# Designing an antibody Fv against the glucose-specific PTS component EIICBA

The target is the glucose-specific EIICBA component of the phosphotransferase system (PTS) from Actinomycetes, possibly just one domain of it.

Target sequence: MSKVDQILAGLGGPGNIVEVEGCITRLRVEVKDPQQVDQPALKSAGAHGVVMAGNAVQVVVGPTADALAEDINDLL

Starting Fv: VH: QVQLVQSGAEVRKPGASVKVSCKASGDSFSLSYISWVRQAPGQGLEWMGGIIVIFGFTNYAQAFQGRVTITANESTSTAYMELSSLRSEDTAIYYCAREDLFGYGLHYWGAGTLVTVSS VL: DIQMTQSPSTLSASIGDRVTITCRASEGISNNTAWYQQKPGKAPKLLIYKYNNLNSGAPSRFSGSGSGTDFTLTISSLQPDDFATYYCQQDSHDQLTFGGGTKLEIK

Here is the predicted structure of the unmutated complex.
């Protein structure tokens, strides 16, 4: 299972994602249902940290953030 | 209301190091991205690096990799930037600036710290 | 690294003029661009975030536009308080990158 697939699953799957964009070393994500976000799964996928405020999710992934965001958006 | 209070002006000789502090007032310091931006006399803004405070996660501009260290202390709401192996070209005003992790843009800036490197 | 080329580097204009400043990235970047105003001896001040959102407290005569590699700051009717240096900024590709600045001067 690819890192992209693991991050998508941890965010509740493609159907749970409204928006994803890269920001330096983190993914800025808007989700439909924050209850579907699995923070332990995101950390197991290699996230350095996860923080949430309502439907907004920040996933710290390091210098590959823009590439990951691009790959995620290709699967939406 | 958020304010960023920076440490005072510094004078150093080439080859030395300098450490500038940036104390935040207000809430939510942990949910901040703190950037360090310098401006040499008559020049533009140059980003040096930043830190996601809650995770202690840093990233640095390529030009400063290996010379800059950025840290934060959540208990004192203070960020630090240390620049080593100083050269005369490092003479500049050093700003700290803060972006809320769930916001966009560097909304809060310190007043700057003048660092002068002279032999 | 992403290069942000700001043009013009210096702009002379009169009060009441419509002013346009452009910023071009060397590669495609996201719309997470920002514009800052800086006056001599002062820290920069955020005007525009996420390419076209006016920061609270910034005058409504400022607006932003653009996409891809090209972003623009517009001042609809120049006021005396607007004579300053303006910087664009991007945050794609693991870097915060500022443009070189545009000094806006009285004609």
């Amino acid at each position: 299972m690819s890192k992209v697939d693991q991050i998508l699953a941890g965010l509740g799957g493609p159907g749970n994602i409204v928006e994803v964009e890269g920001c330096i070393t983190r993914l800025r994500v808007e989700v439909k249902d924050p209850q579907q976000v699995d923070q332990p799964a995101l950390k197991s996928a290699g996230a350095h940290g996860v923080v949430m405020a309502g439907n907004a999710v920040q996933v710290v992934v390091g210098p590959t953030a823009d590439a990951l965001a691009e790959d995620i958006n290709d699967l939406l | 209301q958020v304010q960023l209070v920076q440490s005072g002006a510094e004078v150093r000789k080439p080859g030395a190091s300098v450490k500038v502090s940036c104390k935040a007032s207000g809430d939510s310091f942990s949910l901040s991205y703190i950037s360090w931006v310098r401006q040499a006399p008559g020049q533009g803004l140059e980003w040096m690096g930043g830190i996601i405070v809650i995770f202690g996660f840093t990233n640095y501009a390529q030009a400063f990799q290996g010379r800059v260290t950025i840290t934060a202390n959540e208990s004192t709401s203070t960020a630090y930037m240390e620049l080593s192996s100083l050269r005369s070209e490092d003479t500049a005003i050093y700003y700290c600036a803060r972006e809320d992790l769930f916001g966009y843009g560097l909304h809060y800036w310190g007043a700057g710290t003048l660092v002068t490197v002279s032999s | 690294d992403i290069q942000m080329t700001q043009s013009p580097s210096t702009l002379s204009a009169s009060i009441g003029d419509r002013v346009t400043i452009t910023c071009r990235a060397s590669e495609g970047i996201s719309n997470n661009t920002a514009w800052y105003q800086q006056k001599p001896g002062k820290a920069p001040k955020l005007l525009i975030y996420k390419y076209n959102n006016l920061n609270s407290g910034a005058p409504s005569r400022f607006s932003g536009s653009g996409s891809g590699t090209d972003f623009t700051l517009t001042i609809s009717s120049l006021q005396p308080d607007d004579f300053a240096t303006y910087y664009c900024q991007q945050d794609s590709h693991d870097q915060l990158t500022f443009g070189g600045g545009t000094k806006l001067e009285i004609k």

The site spans strands carrying E19, E21, C23, R26, R28, H48 to A53, A56, Q58 and V60, loops carrying I24, T25, G62 and P63, and helical D66. Target residues have no prefix, while H: and L: mark the binder's heavy and light chains, each numbered sequentially. All structures and binding outcomes here are computed, and none has been measured.

## Design 1: H:F57V and H:E99A

Problem: Do H:F57V and H:E99A together push predicted affinity up or down?

Solution: Neither, it seems, so the starting design stays. In CDR-H2, H:F57 lies against T25, H48, V60 and G62, whereas the smaller valine reaches only H48 and V60. In CDR-H3, alanine gives up the salt bridges from H:E99 to R26 and R28. The contacts do not explain why these losses are tolerated.

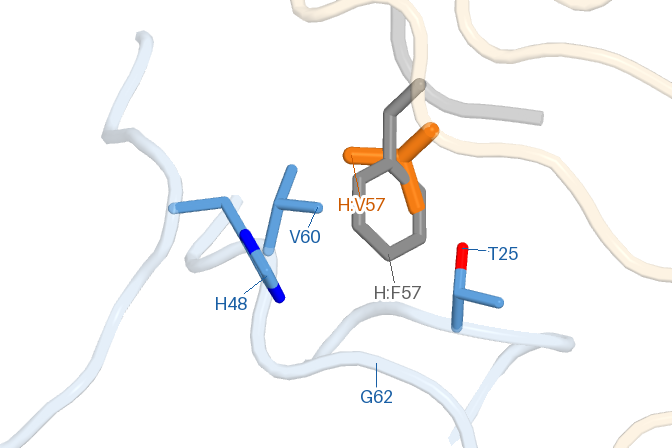
H:F57V beside T25, H48, V60 and G62, with the old side chain gray, the new one orange and target residues blue. These views use one predicted model apiece and draw its polar contacts as dashes; some don't hold up in repeat predictions, and the text doesn't count them.

## Design 2: H:L101D and L:D91M

Problem: Are H:L101D and L:D91M likely to harm binding?

Solution: Yes, likely very harmful. H:L101 in CDR-H3 rests against R26 and hydrogen-bonds through its backbone to R28 and Q58; aspartate only grazes R26. In CDR-L3, methionine still touches I24 but lacks the backbone-to-backbone hydrogen bond of L:D91. The binder shifts, gaining CDR-H1 contacts and losing some from CDR-H2. Either substitution could be responsible.

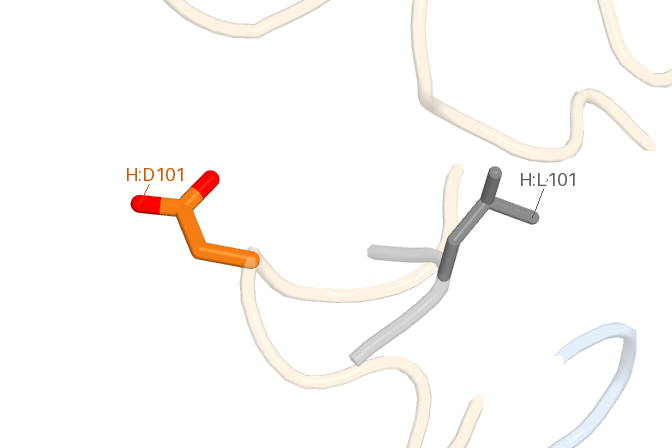
H:L101D, with the old binder laid onto the new pose.

## Design 3: H:L101G

Problem: Relative to the best design so far, would H:L101G be expected to raise or lower binding?

Solution: Lower it sharply, most likely. No reliable binding arrangement emerges. Glycine retains a backbone that could bond to R28 and Q58, so the leucine side chain probably matters, perhaps by holding the loop in shape.

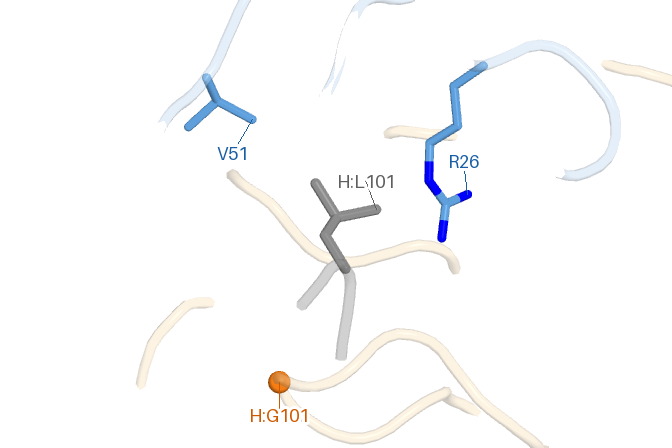
H:L101G near R26 and V51, laid onto the earlier design's pose.

## Design 4: H:L101Q and L:D91V

Problem: Would dropping the design with H:L101Q and L:D91V mean missing a better predicted binder?

Solution: No, drop it; predicted binding declines steeply. Polar glutamine replaces the leucine beside R26, and branched valine replaces the aspartate against I24. The binder's placement becomes uncertain, and the substitutions' effects cannot be separated.

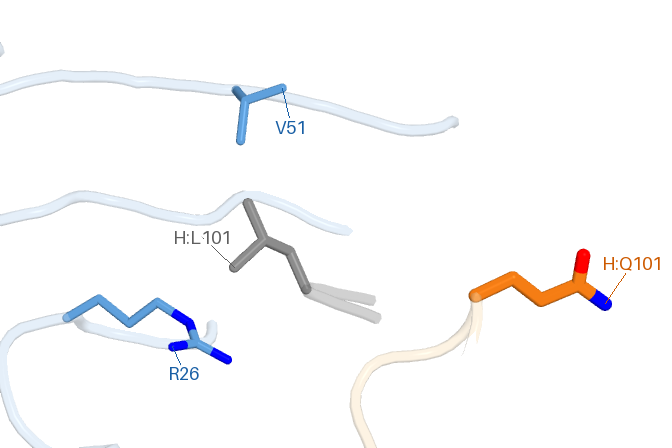
H:L101Q near R26 and V51, laid onto the earlier design's pose.

## Design 5: H:I52R and L:L96K

Problem: Is predicted binding diminished with H:I52R and L:L96K?

Solution: Yes, greatly, and no dependable complex is modelled. H:I52 in CDR-H2 touches V60, and L:L96 in CDR-L3 touches I24. Long, positive side chains plausibly suit these nonpolar partners poorly, especially with R26 nearby, though neither substitution is tested alone.

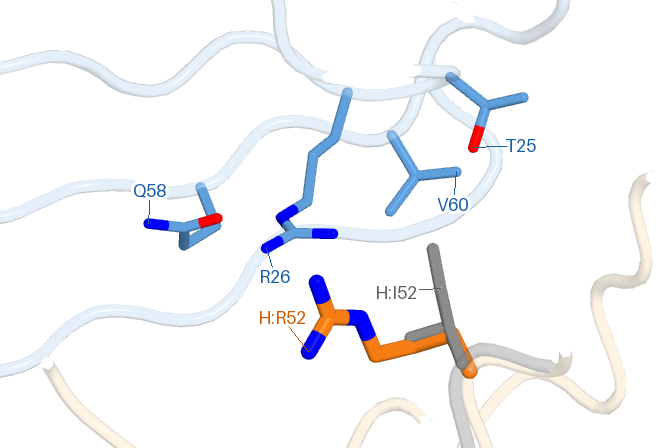
H:I52R near T25, R26, Q58 and V60, laid onto the earlier design's pose.

## Design 6: L:S92D

Problem: Which way would you say L:S92D moves predicted affinity?

Solution: Neither way, it seems, so it is not adopted. L:S92 in CDR-L3 only brushes D66. Aspartate puts a like charge near that residue, while L:D94 gains contact with I24. Any repulsion may be mild or offset.

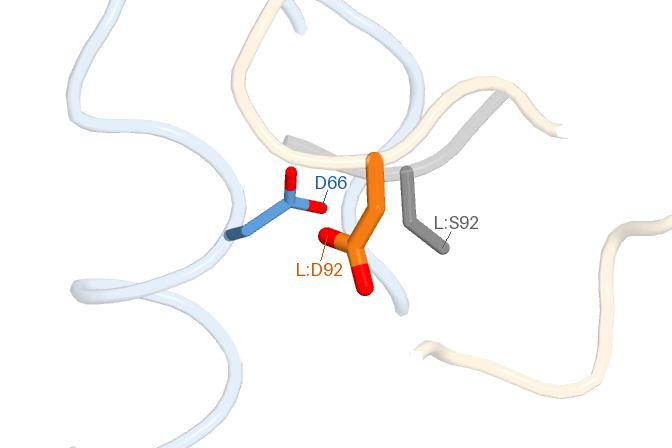
L:S92D beside D66.

## Design 7: H:Y33W and L:S92L

Problem: Is binding likely to suffer from H:Y33W and L:S92L?

Solution: Yes, likely severely. H:Y33 in CDR-H1 sits against I24, and L:S92 lies at the edge of D66. With both enlarged, the binder finds no convincing placement. Crowding at either position is a possible cause.

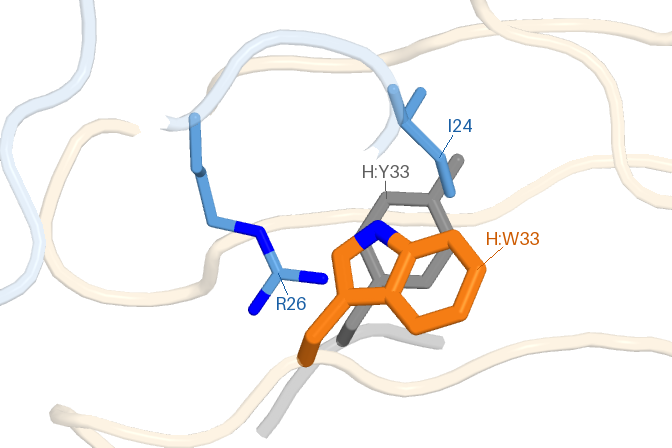
H:Y33W near I24 and R26.

## Design 8: L:N32Y

Problem: Should L:N32Y raise or lower predicted binding?

Solution: Neither; binding likely stays about the same, and asparagine remains. L:N32 in CDR-L1 hardly reaches E21. Tyrosine hydrogen-bonds to E21 and presses against it and R28. However, H:Y104 loses its hydrogen bond to E21, and L:K50 its salt bridge with E19, so gains and losses may cancel.

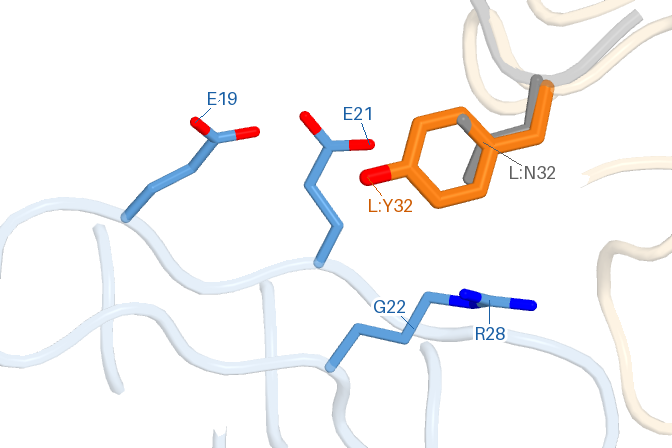
L:N32Y among E19, E21, G22 and R28.

## Design 9: H:F57Q and L:S92T

Problem: If we discard the design with H:F57Q and L:S92T, do we lose a better predicted binder?

Solution: No; predicted binding falls heavily, with no trustworthy pose. Glutamine removes the ring covering T25, H48, V60 and G62, and threonine adds a branch near D66. Since valine is tolerated at H:57 in Design 1, polarity may matter more than ring loss, but threonine could also be responsible.

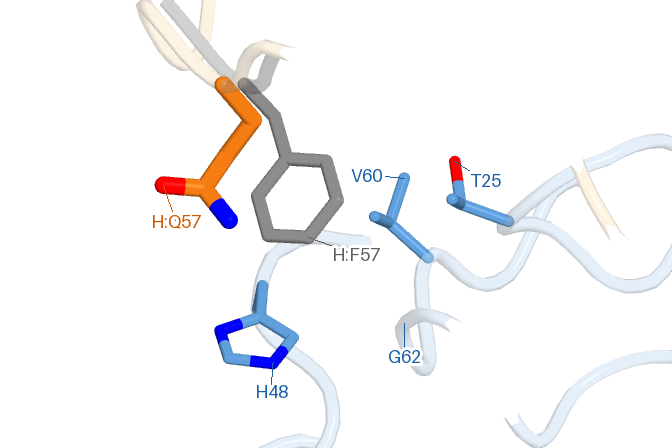
H:F57Q near T25, H48, V60 and G62, laid onto the earlier design's pose.

## Design 10: L:N32L

Problem: Does L:N32L diminish predicted binding?

Solution: No, it enhances it, and this becomes the best design so far. Where asparagine only skims E21, leucine settles against C23. It probably helps by adding nonpolar contact without displacing neighboring interactions as tyrosine does.

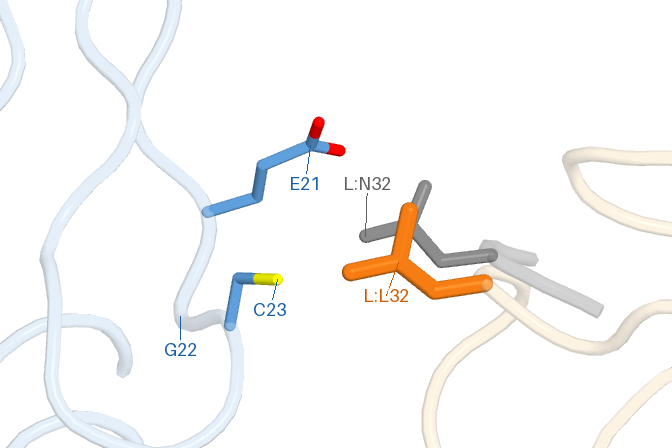
L:N32L beside E21, G22 and C23.

## Design 11: H:L101K

Problem: In your view, does H:L101K push predicted affinity up or down?

Solution: Far down. Lysine touches A53 and loses leucine's contact with R26 and backbone bonds to R28 and Q58. Neighboring H:F102 lets go of V51 and M52, and gains elsewhere, including an L:D91 salt bridge with R28, do not compensate. As with glycine, the loop seems to need leucine to seat properly.

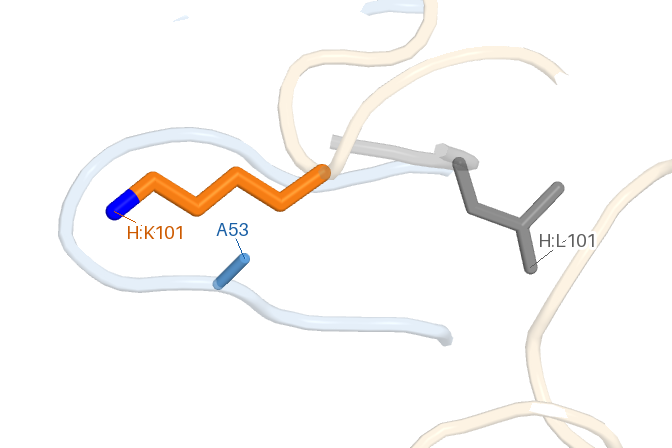
H:L101K beside A53, with the old binder laid onto the new pose.

## Design 12: H:G103E

Problem: Is H:G103E likely to be harmful to binding?

Solution: No, likely beneficial, and it joins L:N32L in the best design so far. This CDR-H3 position keeps its backbone hydrogen bond to R28, and the contacts show no clear reason for the gain. Glutamate may stiffen the loop or complement the nearby positive charge.

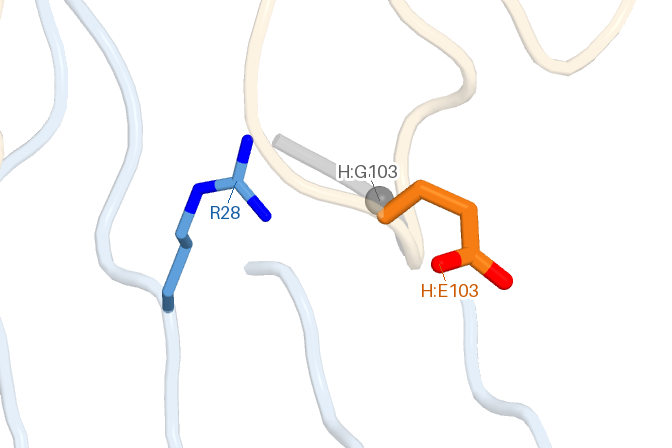
H:G103E beside R28.

## Design 13: H:E99K

Problem: Compared with the best design so far, would H:E99K be expected to strengthen or weaken binding?

Solution: Weaken it greatly, most likely. The salt bridges with R26 and R28 give way to a positive charge near R26. Because alanine is tolerated in Design 1, repulsion or lysine's bulk probably costs more than the missing bridges.

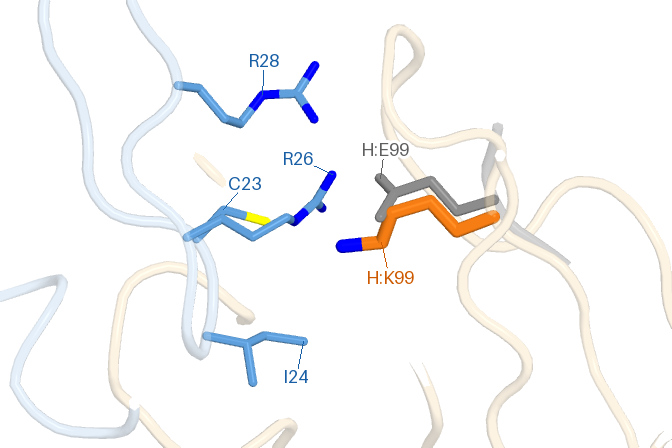
H:E99K among C23, I24, R26 and R28.

## Design 14: H:Y33L and H:F55L

Problem: I'm tempted to drop the design with H:Y33L and H:F55L. Would I miss a better predicted binder?

Solution: No, drop it; predicted binding declines. Leucine at H:33 leaves I24 and scarcely meets R26. At H:55 in CDR-H2, leucine keeps G49, V51 and V60 but loses V50. H:L101 gains V51, while H:I54 loses it and H:F57 loses G62. The rings probably cover these surfaces better, though their separate contributions are unknown.

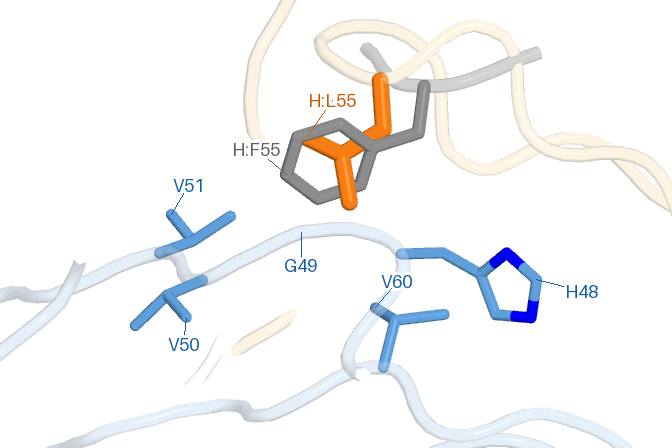
H:F55L beside H48, G49, V50, V51 and V60.

## Design 15: H:F102Y and L:S92H

Problem: Is predicted binding reduced in the design with H:F102Y and L:S92H?

Solution: Yes, by a wide margin. H:F102 in CDR-H3 nestles among V51, M52, A53, A56 and Q58; tyrosine hydrogen-bonds to the V51 backbone but loses M52. Histidine at L:92 brushes only D66, where serine also skims G22, C23 and I24. L:D91 loses its backbone bond to I24, and H:I54 leaves V51. Either the added hydroxyl or the bulkier histidine could disturb the fit.

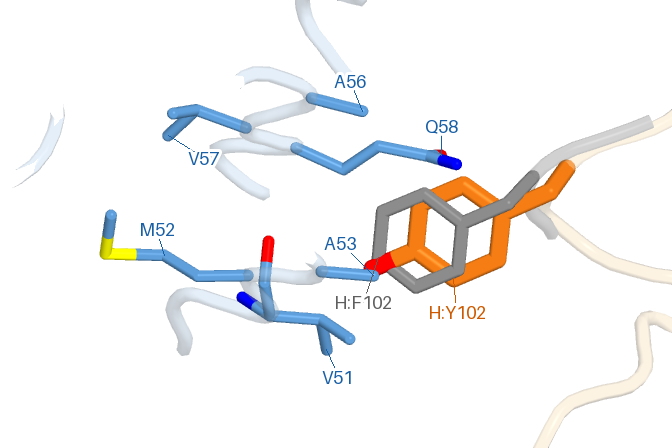
H:F102Y among V51, M52, A53, A56 and Q58.

## Design 16: H:Y104W and L:D94V

Problem: Do H:Y104W and L:D94V send predicted affinity up or down?

Solution: Down. Tryptophan in CDR-H3 stays against R28 but loses tyrosine's hydrogen bond and packing with E21. Valine in CDR-L3 touches P63 as aspartate does, and H:I52 gains R26. Losing E21 is a plausible cause, though valine may contribute.

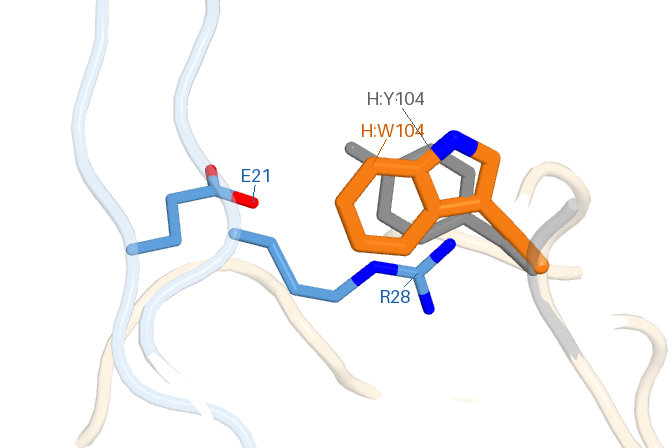
H:Y104W beside E21 and R28.

## Design 17: H:F57Y and L:D94A

Problem: Are H:F57Y and L:D94A likely to hurt binding?

Solution: No, likely beneficial, and both enter the best design so far. Tyrosine still covers T25, H48, V60 and G62, alanine still touches P63, and H:I54 loses V51. These contacts do not explain the gain. Removing an unpaired charge beside proline might help, but neither substitution can be credited alone.

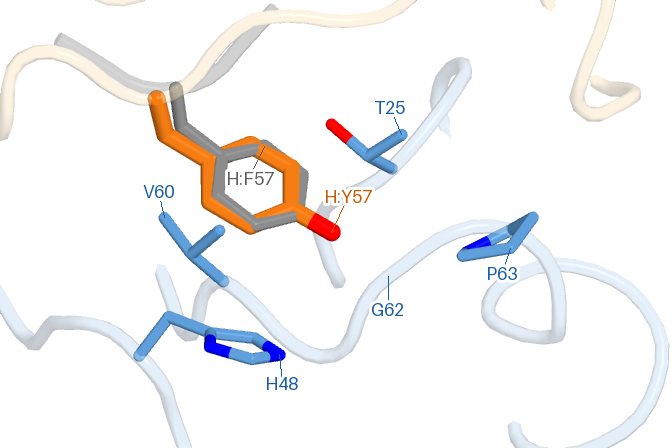
H:F57Y beside T25, H48, V60, G62 and P63.

## Design 18: H:L101D

Problem: Would H:L101D be expected to raise or lower binding relative to the best design so far?

Solution: Lower it, most likely. Aspartate makes no lasting target contact, and the backbone bonds to R28 and Q58 disappear. H:Y33 and H:I52 gain R26 and H:Y104 gains C23, while L:L32 loses its contact with E21. Even a charge complementary to the arginines seems unable to replace leucine's support of the loop.

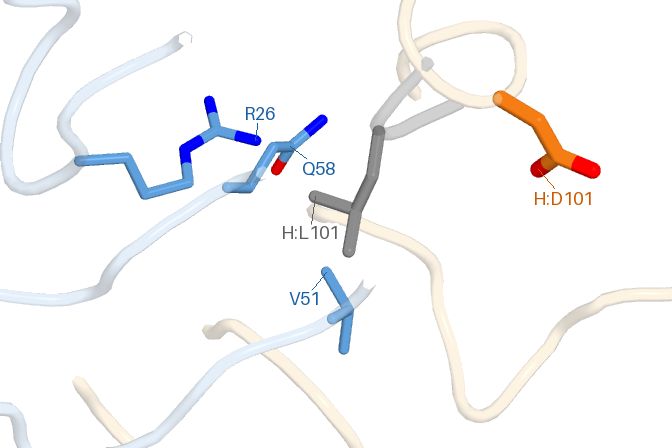
H:L101D near R26, V51 and Q58.

## What this target wants from a binder

The best design overall is Design 17, carrying L:N32L, H:G103E, H:F57Y and L:D94A. It is predicted to bind far better than the start, with a confidently modelled interface.

Final Fv: VH: QVQLVQSGAEVRKPGASVKVSCKASGDSFSLSYISWVRQAPGQGLEWMGGIIVIFGYTNYAQAFQGRVTITANESTSTAYMELSSLRSEDTAIYYCAREDLFEYGLHYWGAGTLVTVSS VL: DIQMTQSPSTLSASIGDRVTITCRASEGISNLTAWYQQKPGKAPKLLIYKYNNLNSGAPSRFSGSGSGTDFTLTISSLQPDDFATYYCQQDSHAQLTFGGGTKLEIK

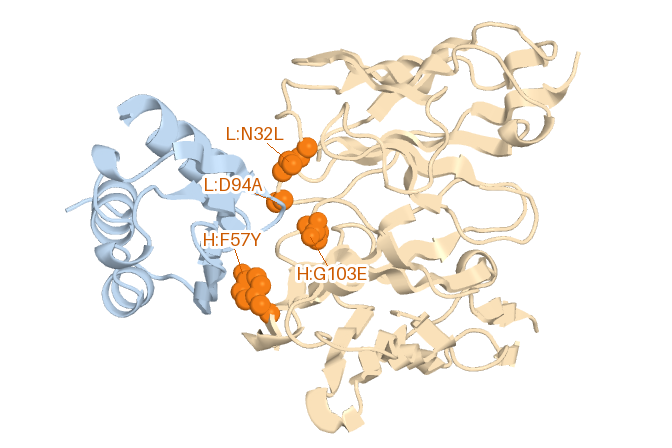
The final complex, with the target pale blue, the binder pale orange and side chains that differ from the start as orange spheres.

The predictions favor a CDR-H3 with leucine at H:101, its backbone bonded to R28 and Q58, and glutamates at H:99 and H:103 near the target's arginines. Alanine at H:99 is tolerated in one pairing. They also favor leucine at L:32 against C23.

Evidence from paired substitutions is less certain. It supports H:F102 against V51 to A53, H:Y104 bonded to E21, and nonpolar or aromatic cover for V60 and its neighbors from H:I52, H:F55 and H:Y57. It also supports keeping H:Y33 and L:D91 against I24, with a small alanine at L:94 beside P63.

The predictions argue against replacing H:L101, placing positive charge near R26 and R28, and, more tentatively, putting leucine, threonine or histidine at L:92. An added hydrogen bond brings no predicted gain here when it comes at the expense of neighboring contacts.